Side-chain replacements in a minibinder against a Tulasnella serine protease inhibitor

The target was a serine protease inhibitor from Tulasnella sp. JGI-2019a, or possibly one domain of it: MSIESGLYIVVNKANGHNIGRYPVEDRSLLPKRVMVLPQGVQAPMWIIEKKPDSNYTMKAGGAPASTQNSLLFVSLIDGIPPPAASWCITATPQHGENTYIIELDDKSAGWVVPDTNPDGGDLVQVQVKPLISTKSMPPQYPATELFTLIRIDRE

The starting binder was a helical protein of 75 residues: GFDPEEAKREMKAAKGDAEKLRKVAEKYVEEMKKDPKYAEYAPGMEKIAKILKEGRADPEELYKLFDYMLNYMQQ

In silico complex, binder last:
């Protein structure tokens, strides 16, 4: 079932952590990283809007989600790369209510939370990499590729 | 044609001076428009020049944004 345009909290199913921009960012105009937020950090809201082609834009703090070097960013200034990405958000009811995979519109890659922190720090940036699934019908995805989208606004 | 390494040098020389940085950016917007390899980035460069003209942001942060864009174009 496709999601409606609205305000959402995004949570990774593997770790239960909220996904978003970290509340303390530098003042630069460079693209900002999209992180797996530490436990207890209040979730930033995502504005998810359905486009005429049934793909989505996803914005945090007014900035659309984009990708560079297999990492998830938001782009602060229109025209400054990386360009805003168009996202295909697919329901995975086999993995639970309100559970989705989030892919580029060409489905070449999608949101992945790394299993391990490669640099040992507390903050892990969400990756944009080809998704892994079983060949079953329906496909089964690892929890690191699954996101719960919790709608927080009312019509 | 547009030469990103020359653009980097001129922008570095203009670092800290918003008026010089804006003039360099405007010069290179026109060169980028004429070069098919770089033309798609000209609108972004032009937008940075407009922000400099408006005085809304620290010239140092806008220099960093120029440098970022030039490196991105060369990938």
């Amino acid at each position: 079932m496709s999601i409606e345009s609205g305000l959402y909290i995004v949570v990774n199913k593997a770790n239960g952590h909220n996904i978003g921009r970290y509340p303390v960012e530098d003042r630069s105009l460079l693209p900002k990283r999209v992180m797996v937020l530490p436990q207890g950090v209040q979730a930033p809201m995502w504005i998810i809007e359905k486009k005429p082609d049934s793909n989505y834009t996803m914005k945090a703090g007014g900035a659309p989600a984009s990708t560079q070097n297999s990492l998830l960013f938001v782009s602060l200034i229109d025209g400054i790369p990386p360009p805003a990405a168009s996202w295909c958000i697919t329901a995975t009811p086999q993995h639970g209510e309100n559970t989705y995979i989030i892919e580029l519109d060409d489905k070449s890659a999608g949101w992945v939370v790394p299993d391990t922190n490669p640099d040992g720090g507390d903050l892990v940036q969400v990756q944009v990499k080809p998704l892994i699934s079983t060949k079953s019908m329906p496909p089964q995805y690892p929890a690191t590729e699954l996101f719960t989208l919790i709608r927080i606004d009312r019509e | 044609g547009f030469d990103p390494e020359e653009a980097k040098r001129e922008m570095k020389a203009a670092k800290g001076d918003a008026e010089k940085l804006r003039k360099v950016a405007e010069k290179y917007v026109e060169e980028m428009k004429k070069d098919p390899k770089y033309a798609e980035y000209a609108p972004g460069m032009e937008k940075i020049a407009k922000i400099l003209k408006e005085g809304r942001a620290d010239p140092e942060e806008l220099y960093k944004l120029f440098d970022y864009m030039l490196n991105y174009m060369q990938q």

The site consisted mainly of two target loops, Arg27 to Pro31 and Ile77 to Pro82, with Gln68 on a strand. All structures and binding outcomes described here were computed, and none was measured in an assay.

From the binder's third helix, Tyr41 lay against target Pro81, Ile48 against Ile80, and Lys47 against Ile77, with a hydrogen bond to the Asp78 backbone. From its fourth helix, Leu65 met target Leu29 and Leu30, Met69 met Ile80 and Pro81, and Tyr72 met Gln68, Pro81 and Pro82. Binder Tyr68 touched target Leu30, Pro31, Ile80 and Pro81, and hydrogen-bonded to Gln68 and the Pro81 backbone.

A script chose the replacements, all in the binder. Each design was built on and compared with the reference, meaning the best design so far, initially the starting sequence.

Design 1. K47Y+Q75E weakened the modelled interaction. Tyrosine at binder position 47 still rested on target Ile77 but lacked the lysine's hydrogen bond to the Asp78 backbone. At the binder's end, Glu75 only grazed target Gln68 and Asn69, as glutamine had. The lost bond was a plausible cause, although the added negative charge could also have mattered.

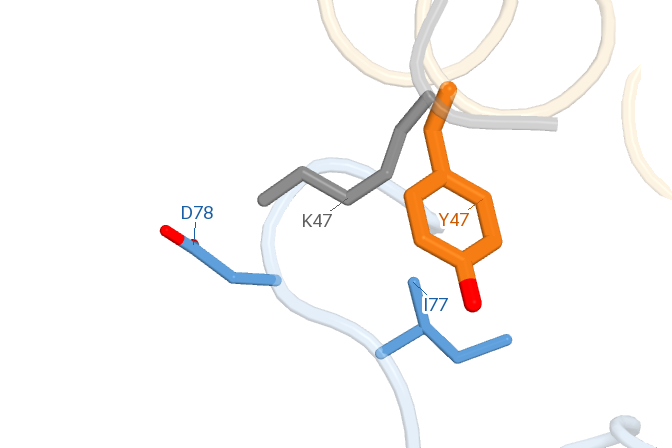
K47Y is shown beside target Ile77 and Asp78, with the old side chain gray, the new one orange and target residues blue. Each close-up shows one of several predicted models, with close polar atoms joined by dashes; the description keeps to bonds found in a majority of the models.

Design 2. With L65I, the modelled interaction became much weaker. Leu65, in the fourth helix, had nestled against target Leu29 and Leu30, whereas the isoleucine design could not be placed reliably on the target. The two side chains are equally large and similarly hydrophobic, so shape probably mattered: isoleucine branches next to the backbone and suits a helix less well.

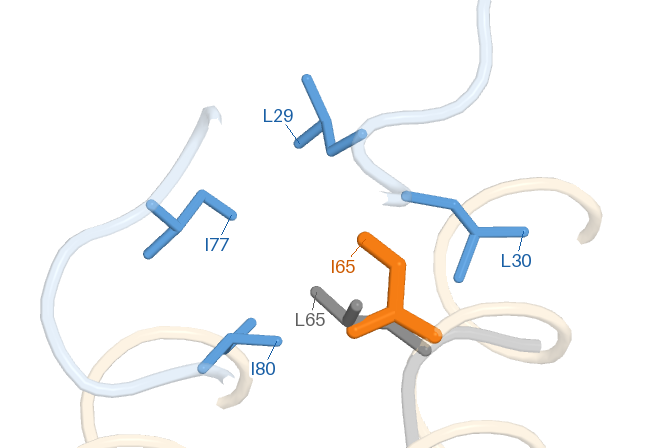
L65I is shown with target Leu29, Leu30, Ile77 and Ile80.

Design 3. E61Q+Q75E gave a weaker modelled interaction. Binder Glu61, in the fourth helix, had only brushed target Ser28; glutamine packed against it and hydrogen-bonded to the Arg27 backbone. Glu75 kept a faint contact with target Gln68 alone. The contacts did not explain the decline, though removing a negative charge near Arg27 may have cost something.

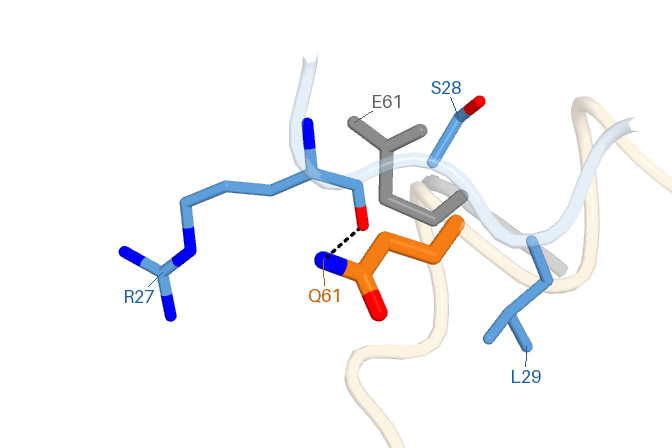
E61Q is shown near target Arg27, Ser28 and Leu29.

Design 4. For G1N+L62K, the modelled interaction was weaker. Gly1, at the binder's tip, had made no lasting target contact, and Leu62 in the fourth helix had lightly touched target Leu29. The new binding arrangement was uncertain. A charged lysine may have been a poor neighbour for that leucine, but its effect was not separated from that of G1N.

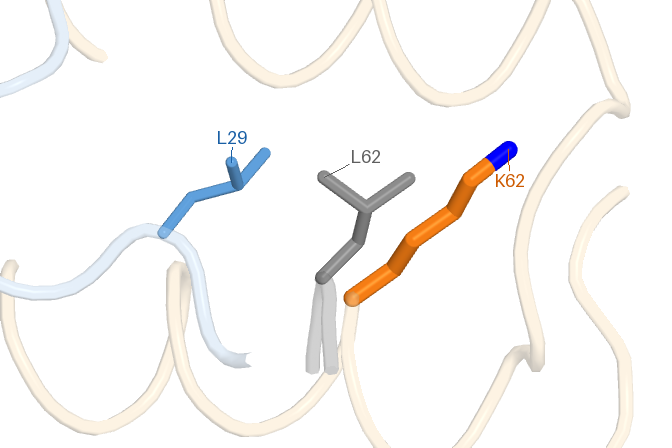
L62K is shown next to target Leu29.

Design 5. G44Q made the modelled interaction weaker. Gly44, in the binder's third helix, had just reached target Gly79 and Ile80, and with glutamine there was no dependable model of the complex. Having no side chain, glycine may have left room for the target loop that glutamine took up.

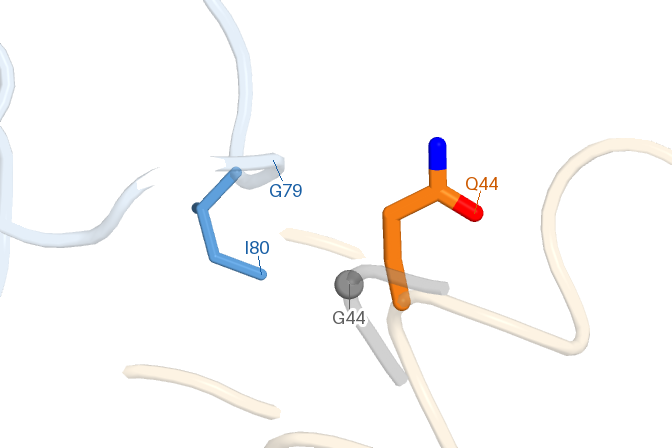
G44Q is shown facing target Gly79 and Ile80.

Design 6. After K47Y+Y68S, the modelled interaction was far weaker. Binder Lys47 had engaged target Ile77 and Asp78, while Tyr68 had spanned both target loops and bonded to Gln68 and the Pro81 backbone. The variant's position on the target was unresolved. K47Y had allowed a defined complex in design 1, so suspicion fell on serine, whose hydroxyl sits too near the backbone to stand in for tyrosine's.

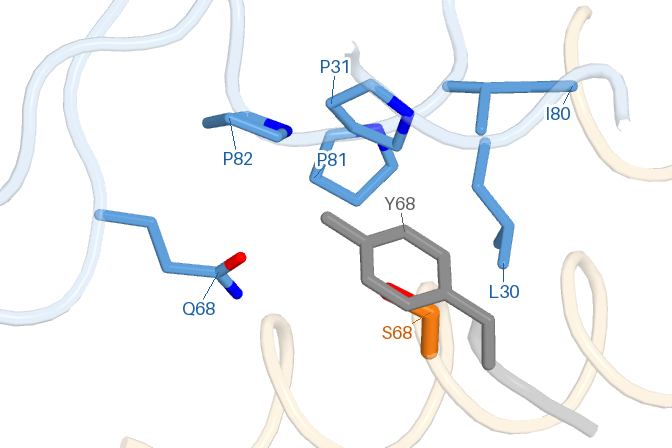
Y68S is shown among target Leu30, Pro31, Gln68 and Ile80 to Pro82.

Design 7. Y68V on its own weakened the modelled interaction greatly. No trustworthy binding geometry emerged, and this time the loss belonged to binder position 68 alone. Valine is hydrophobic, but it was probably too short to cover target Leu30, Pro31, Ile80 and Pro81, and its side chain could supply neither of tyrosine's hydrogen bonds.

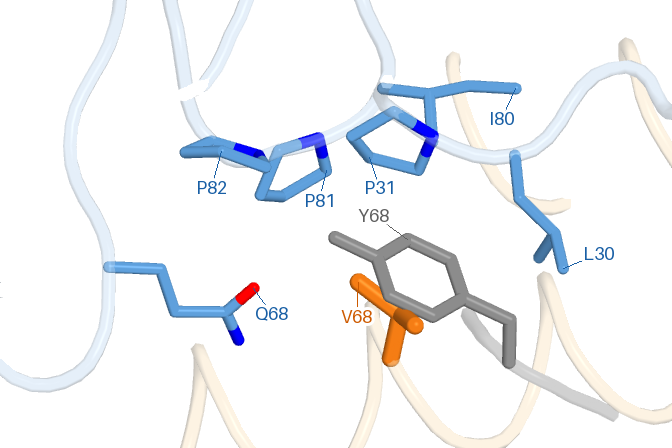
Y68V is shown with target Leu30, Pro31, Gln68 and Ile80 to Pro82.

Design 8. I48W+Y68L also left the modelled interaction much weaker. Binder Ile48 had leaned on target Ile80, beside the surface covered by Tyr68, and the new contacts could not be established. Tryptophan may have crowded the loop, and leucine lacked both ring and hydroxyl. Losing Tyr68 could have been enough, so this said little about position 48.

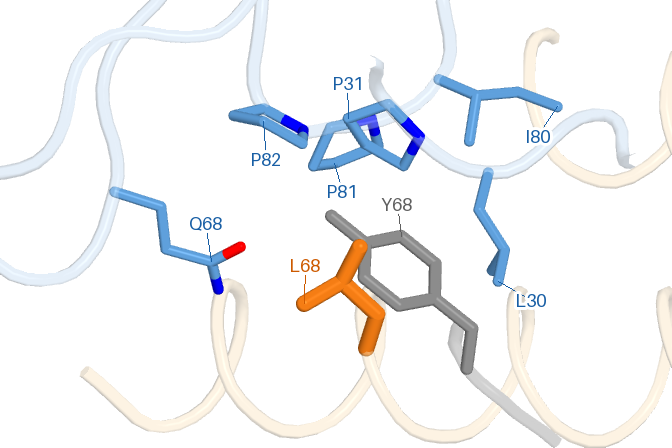
Y68L is shown amid target Leu30, Pro31, Gln68 and Ile80 to Pro82.

Design 9. L65I+Q75Y produced a far weaker modelled interaction. As in design 2, a defined fit between binder Leu65 and target Leu29 and Leu30 gave way to an uncertain complex. L65I had done this alone, so tyrosine in place of the terminal Gln75, which had skimmed target Gln68 and Asn69, evidently offered no rescue.

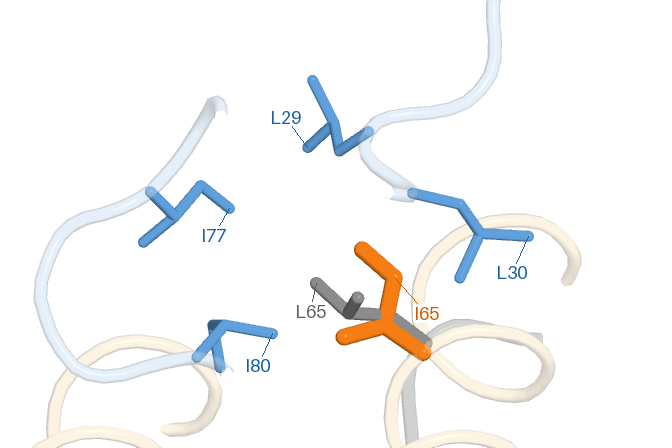
L65I is shown alongside target Leu29, Leu30, Ile77 and Ile80.

Design 10. The modelled interaction weakened sharply with L65F+Y72F. Binder Leu65 had met the two target leucines, and Tyr72 had met Gln68, Pro81 and Pro82; the variant had no reliable placement. Y72F removed only a hydroxyl, while L65F added a rigid ring. Together with the isoleucine results, this suggested a space suited to leucine's shape, though L65F was not tested alone.

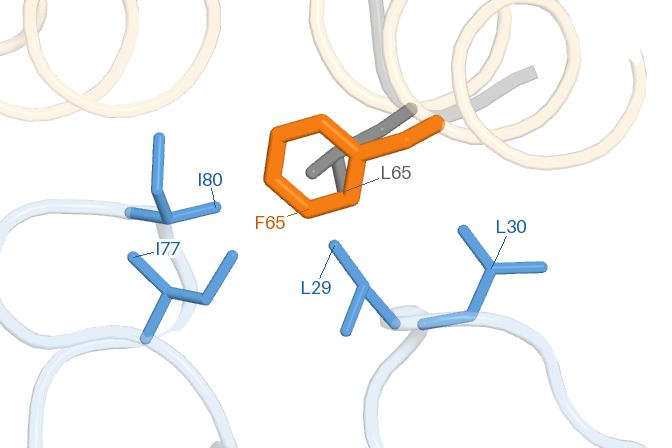
L65F is shown with target Leu29, Leu30, Ile77 and Ile80.

Design 11. G55Q left the modelled interaction about the same, and the reference was kept. Neither glycine nor glutamine in this binder loop made sustained contact with the target. Unlike position 44, this glycine lay away from the interface, which probably explained its tolerance of the same replacement.

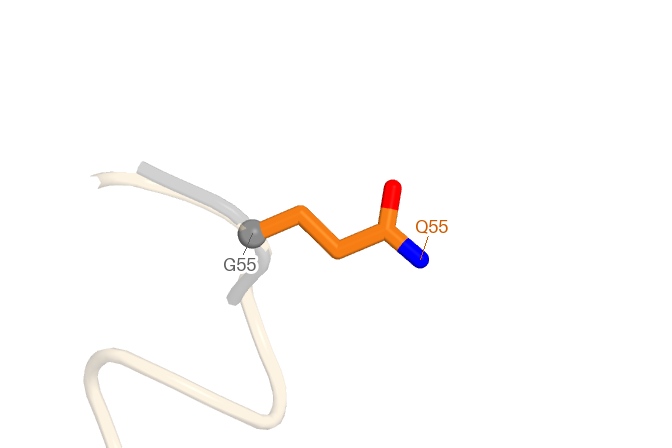
G55Q is shown with no target residue close enough to draw.

Design 12. With E61Y+M69V, the modelled interaction grew weaker. In the binder's fourth helix, Glu61 had grazed target Ser28 and Met69 had lain across Ile80 and Pro81. The new arrangement was too uncertain to interpret. Short, branched valine may have failed to reach the loop, but the bulky, uncharged tyrosine at 61 could equally have contributed.

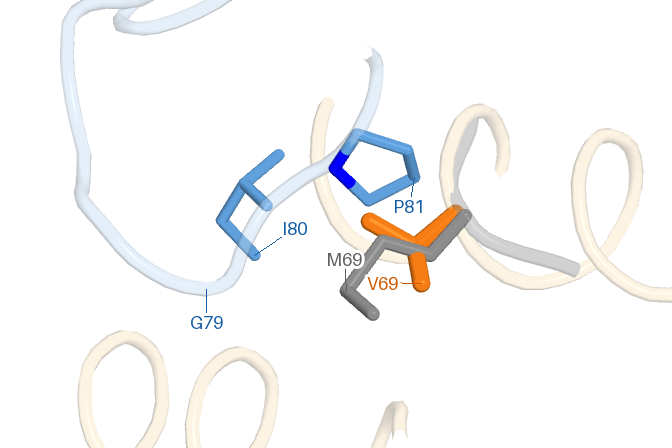
M69V is shown opposite target Gly79, Ile80 and Pro81.

Design 13. E61N+Y72F resulted in a weaker modelled interaction. Like glutamine earlier, binder Asn61 packed against target Ser28 and bonded to the Arg27 backbone. Phe72 kept target Gln68 and Pro81 but lost Pro82, and binder Tyr41 came away from Pro81. Either the reduced proline coverage or the loss of charge at 61 might have outweighed the new bond.

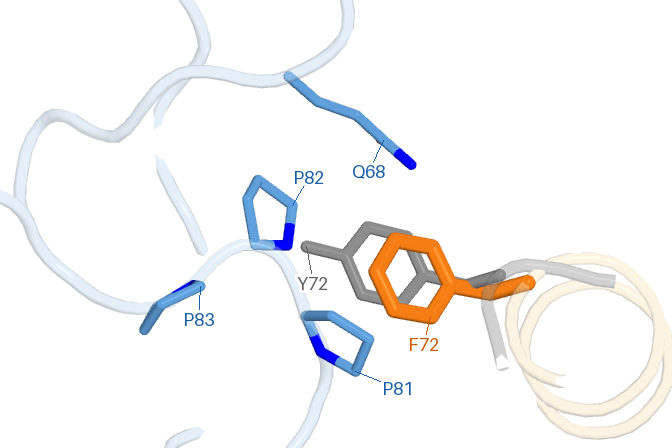
Y72F is shown near target Gln68 and Pro81 to Pro83.

Design 14. K12E made no appreciable difference to the modelled interaction. Position 12, in the binder's first helix, had no persistent target contact before or after, so the charge reversal was presumably too remote to matter. The starting sequence remained the reference.

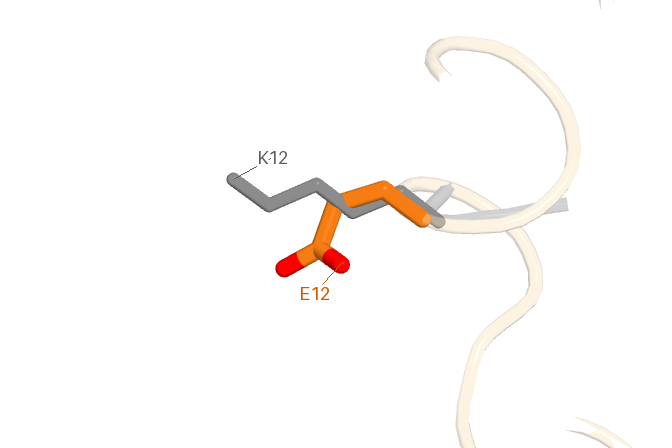
K12E is shown without target residues, none being close enough to draw.

Design 15. M69F strengthened the modelled interaction, and this design became the reference. Binder Phe69 covered target Ile80 and Pro81, just as methionine had, but a broad, rigid ring probably fitted that nonpolar surface better than a flexible chain. Elsewhere, binder Ile51 gained contact with target Ile77 and Tyr72 lost Pro82, suggesting a small shift in how the helices sat.

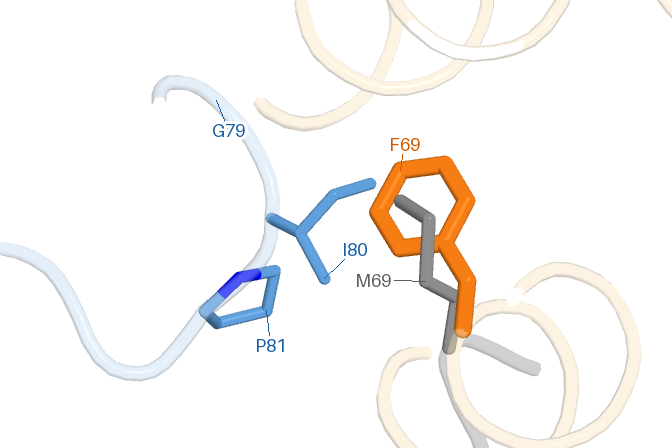
M69F is shown against target Gly79, Ile80 and Pro81.

Design 16. D3S+Y72F, added to M69F, made the modelled interaction stronger and gave a new reference. Binder position 3, in the opening loop, stayed clear of the target. Phe72 retained target Pro81 but gave up tyrosine's contact with Gln68, so the contacts did not account for the gain. Y72F had appeared in two weaker designs, with other partners and with Met69. Its effect may have depended on context, or D3S may have helped indirectly.

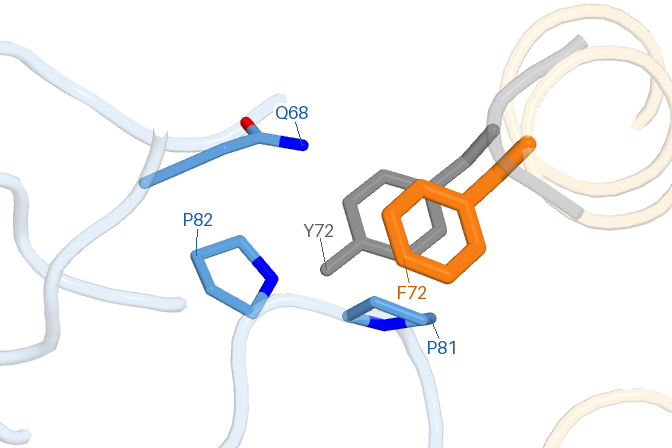
Y72F is shown beside target Gln68, Pro81 and Pro82.

Design 17. F2L+I51R made the modelled interaction much weaker. Binder position 2 had no regular target contact either way. In the third helix, Arg51 still touched target Ile77, and Lys47 gained a salt bridge to Asp78 and a hydrogen bond to its backbone. These additions did not compensate, perhaps because arginine put a charge against a hydrophobic residue, or because losing Phe2 disturbed the binder's own packing.

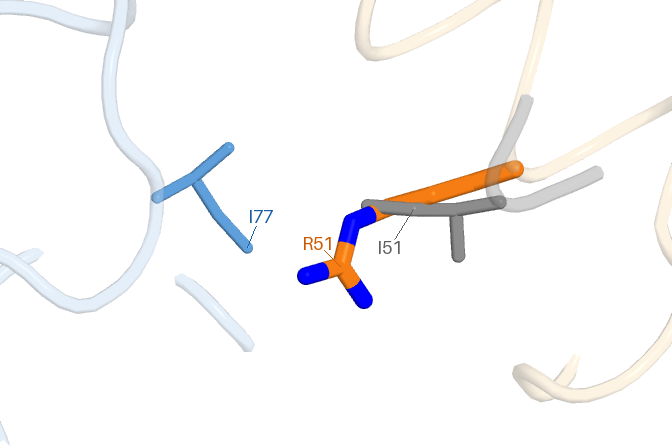
I51R is shown next to target Ile77.

The best design overall was design 16, which carried D3S+M69F+Y72F. Its modelled interaction was far stronger than that of the starting binder, and its interface was predicted with confidence.

Its sequence was: GFSPEEAKREMKAAKGDAEKLRKVAEKYVEEMKKDPKYAEYAPGMEKIAKILKEGRADPEELYKLFDYFLNFMQQ

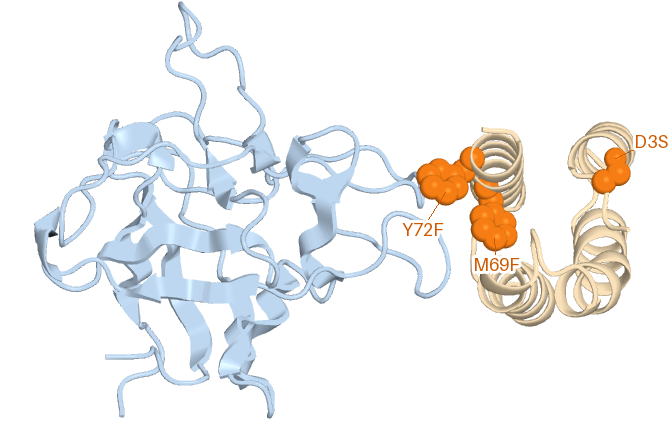
The final complex is shown with the target pale blue, the binder pale orange and side chains that differ from the start as orange spheres.

Taken together, the predictions favored hydrophobic coverage of both target loops, organised around the binder's fourth helix. Position 68 called for tyrosine, whose ring met target Leu30, Pro31 and Ile80 while the residue hydrogen-bonded to Gln68 and the Pro81 backbone. Position 65 suited leucine, finally lying against target Leu29 and Ile80. Phenylalanine at 69, over Ile80 and Pro81, was the only replacement shown to help by itself.

Around these, binder Tyr41 and Phe72 offered rings to target Pro81, Ile48 met Ile80, and Lys47 and Ile51 met Ile77. At the other loop, binder Glu61 lay against target Arg27 and Leu62 against Leu29. The evidence for particular side chains here was thinner, coming from paired replacements or, for Tyr41, from contacts alone.

The predictions argued against smaller, nonaromatic residues at binder position 68, isoleucine at 65 and glutamine in place of Gly44. More tentatively, they disfavored a ring at 65, valine at 69, positive charge at 51 or 62, and removal of the acid at 61. Every design that gained a polar contact had a weaker modelled interaction, so the predictions favored a close nonpolar fit with Tyr68's bonds preserved over extra bonds at the rim.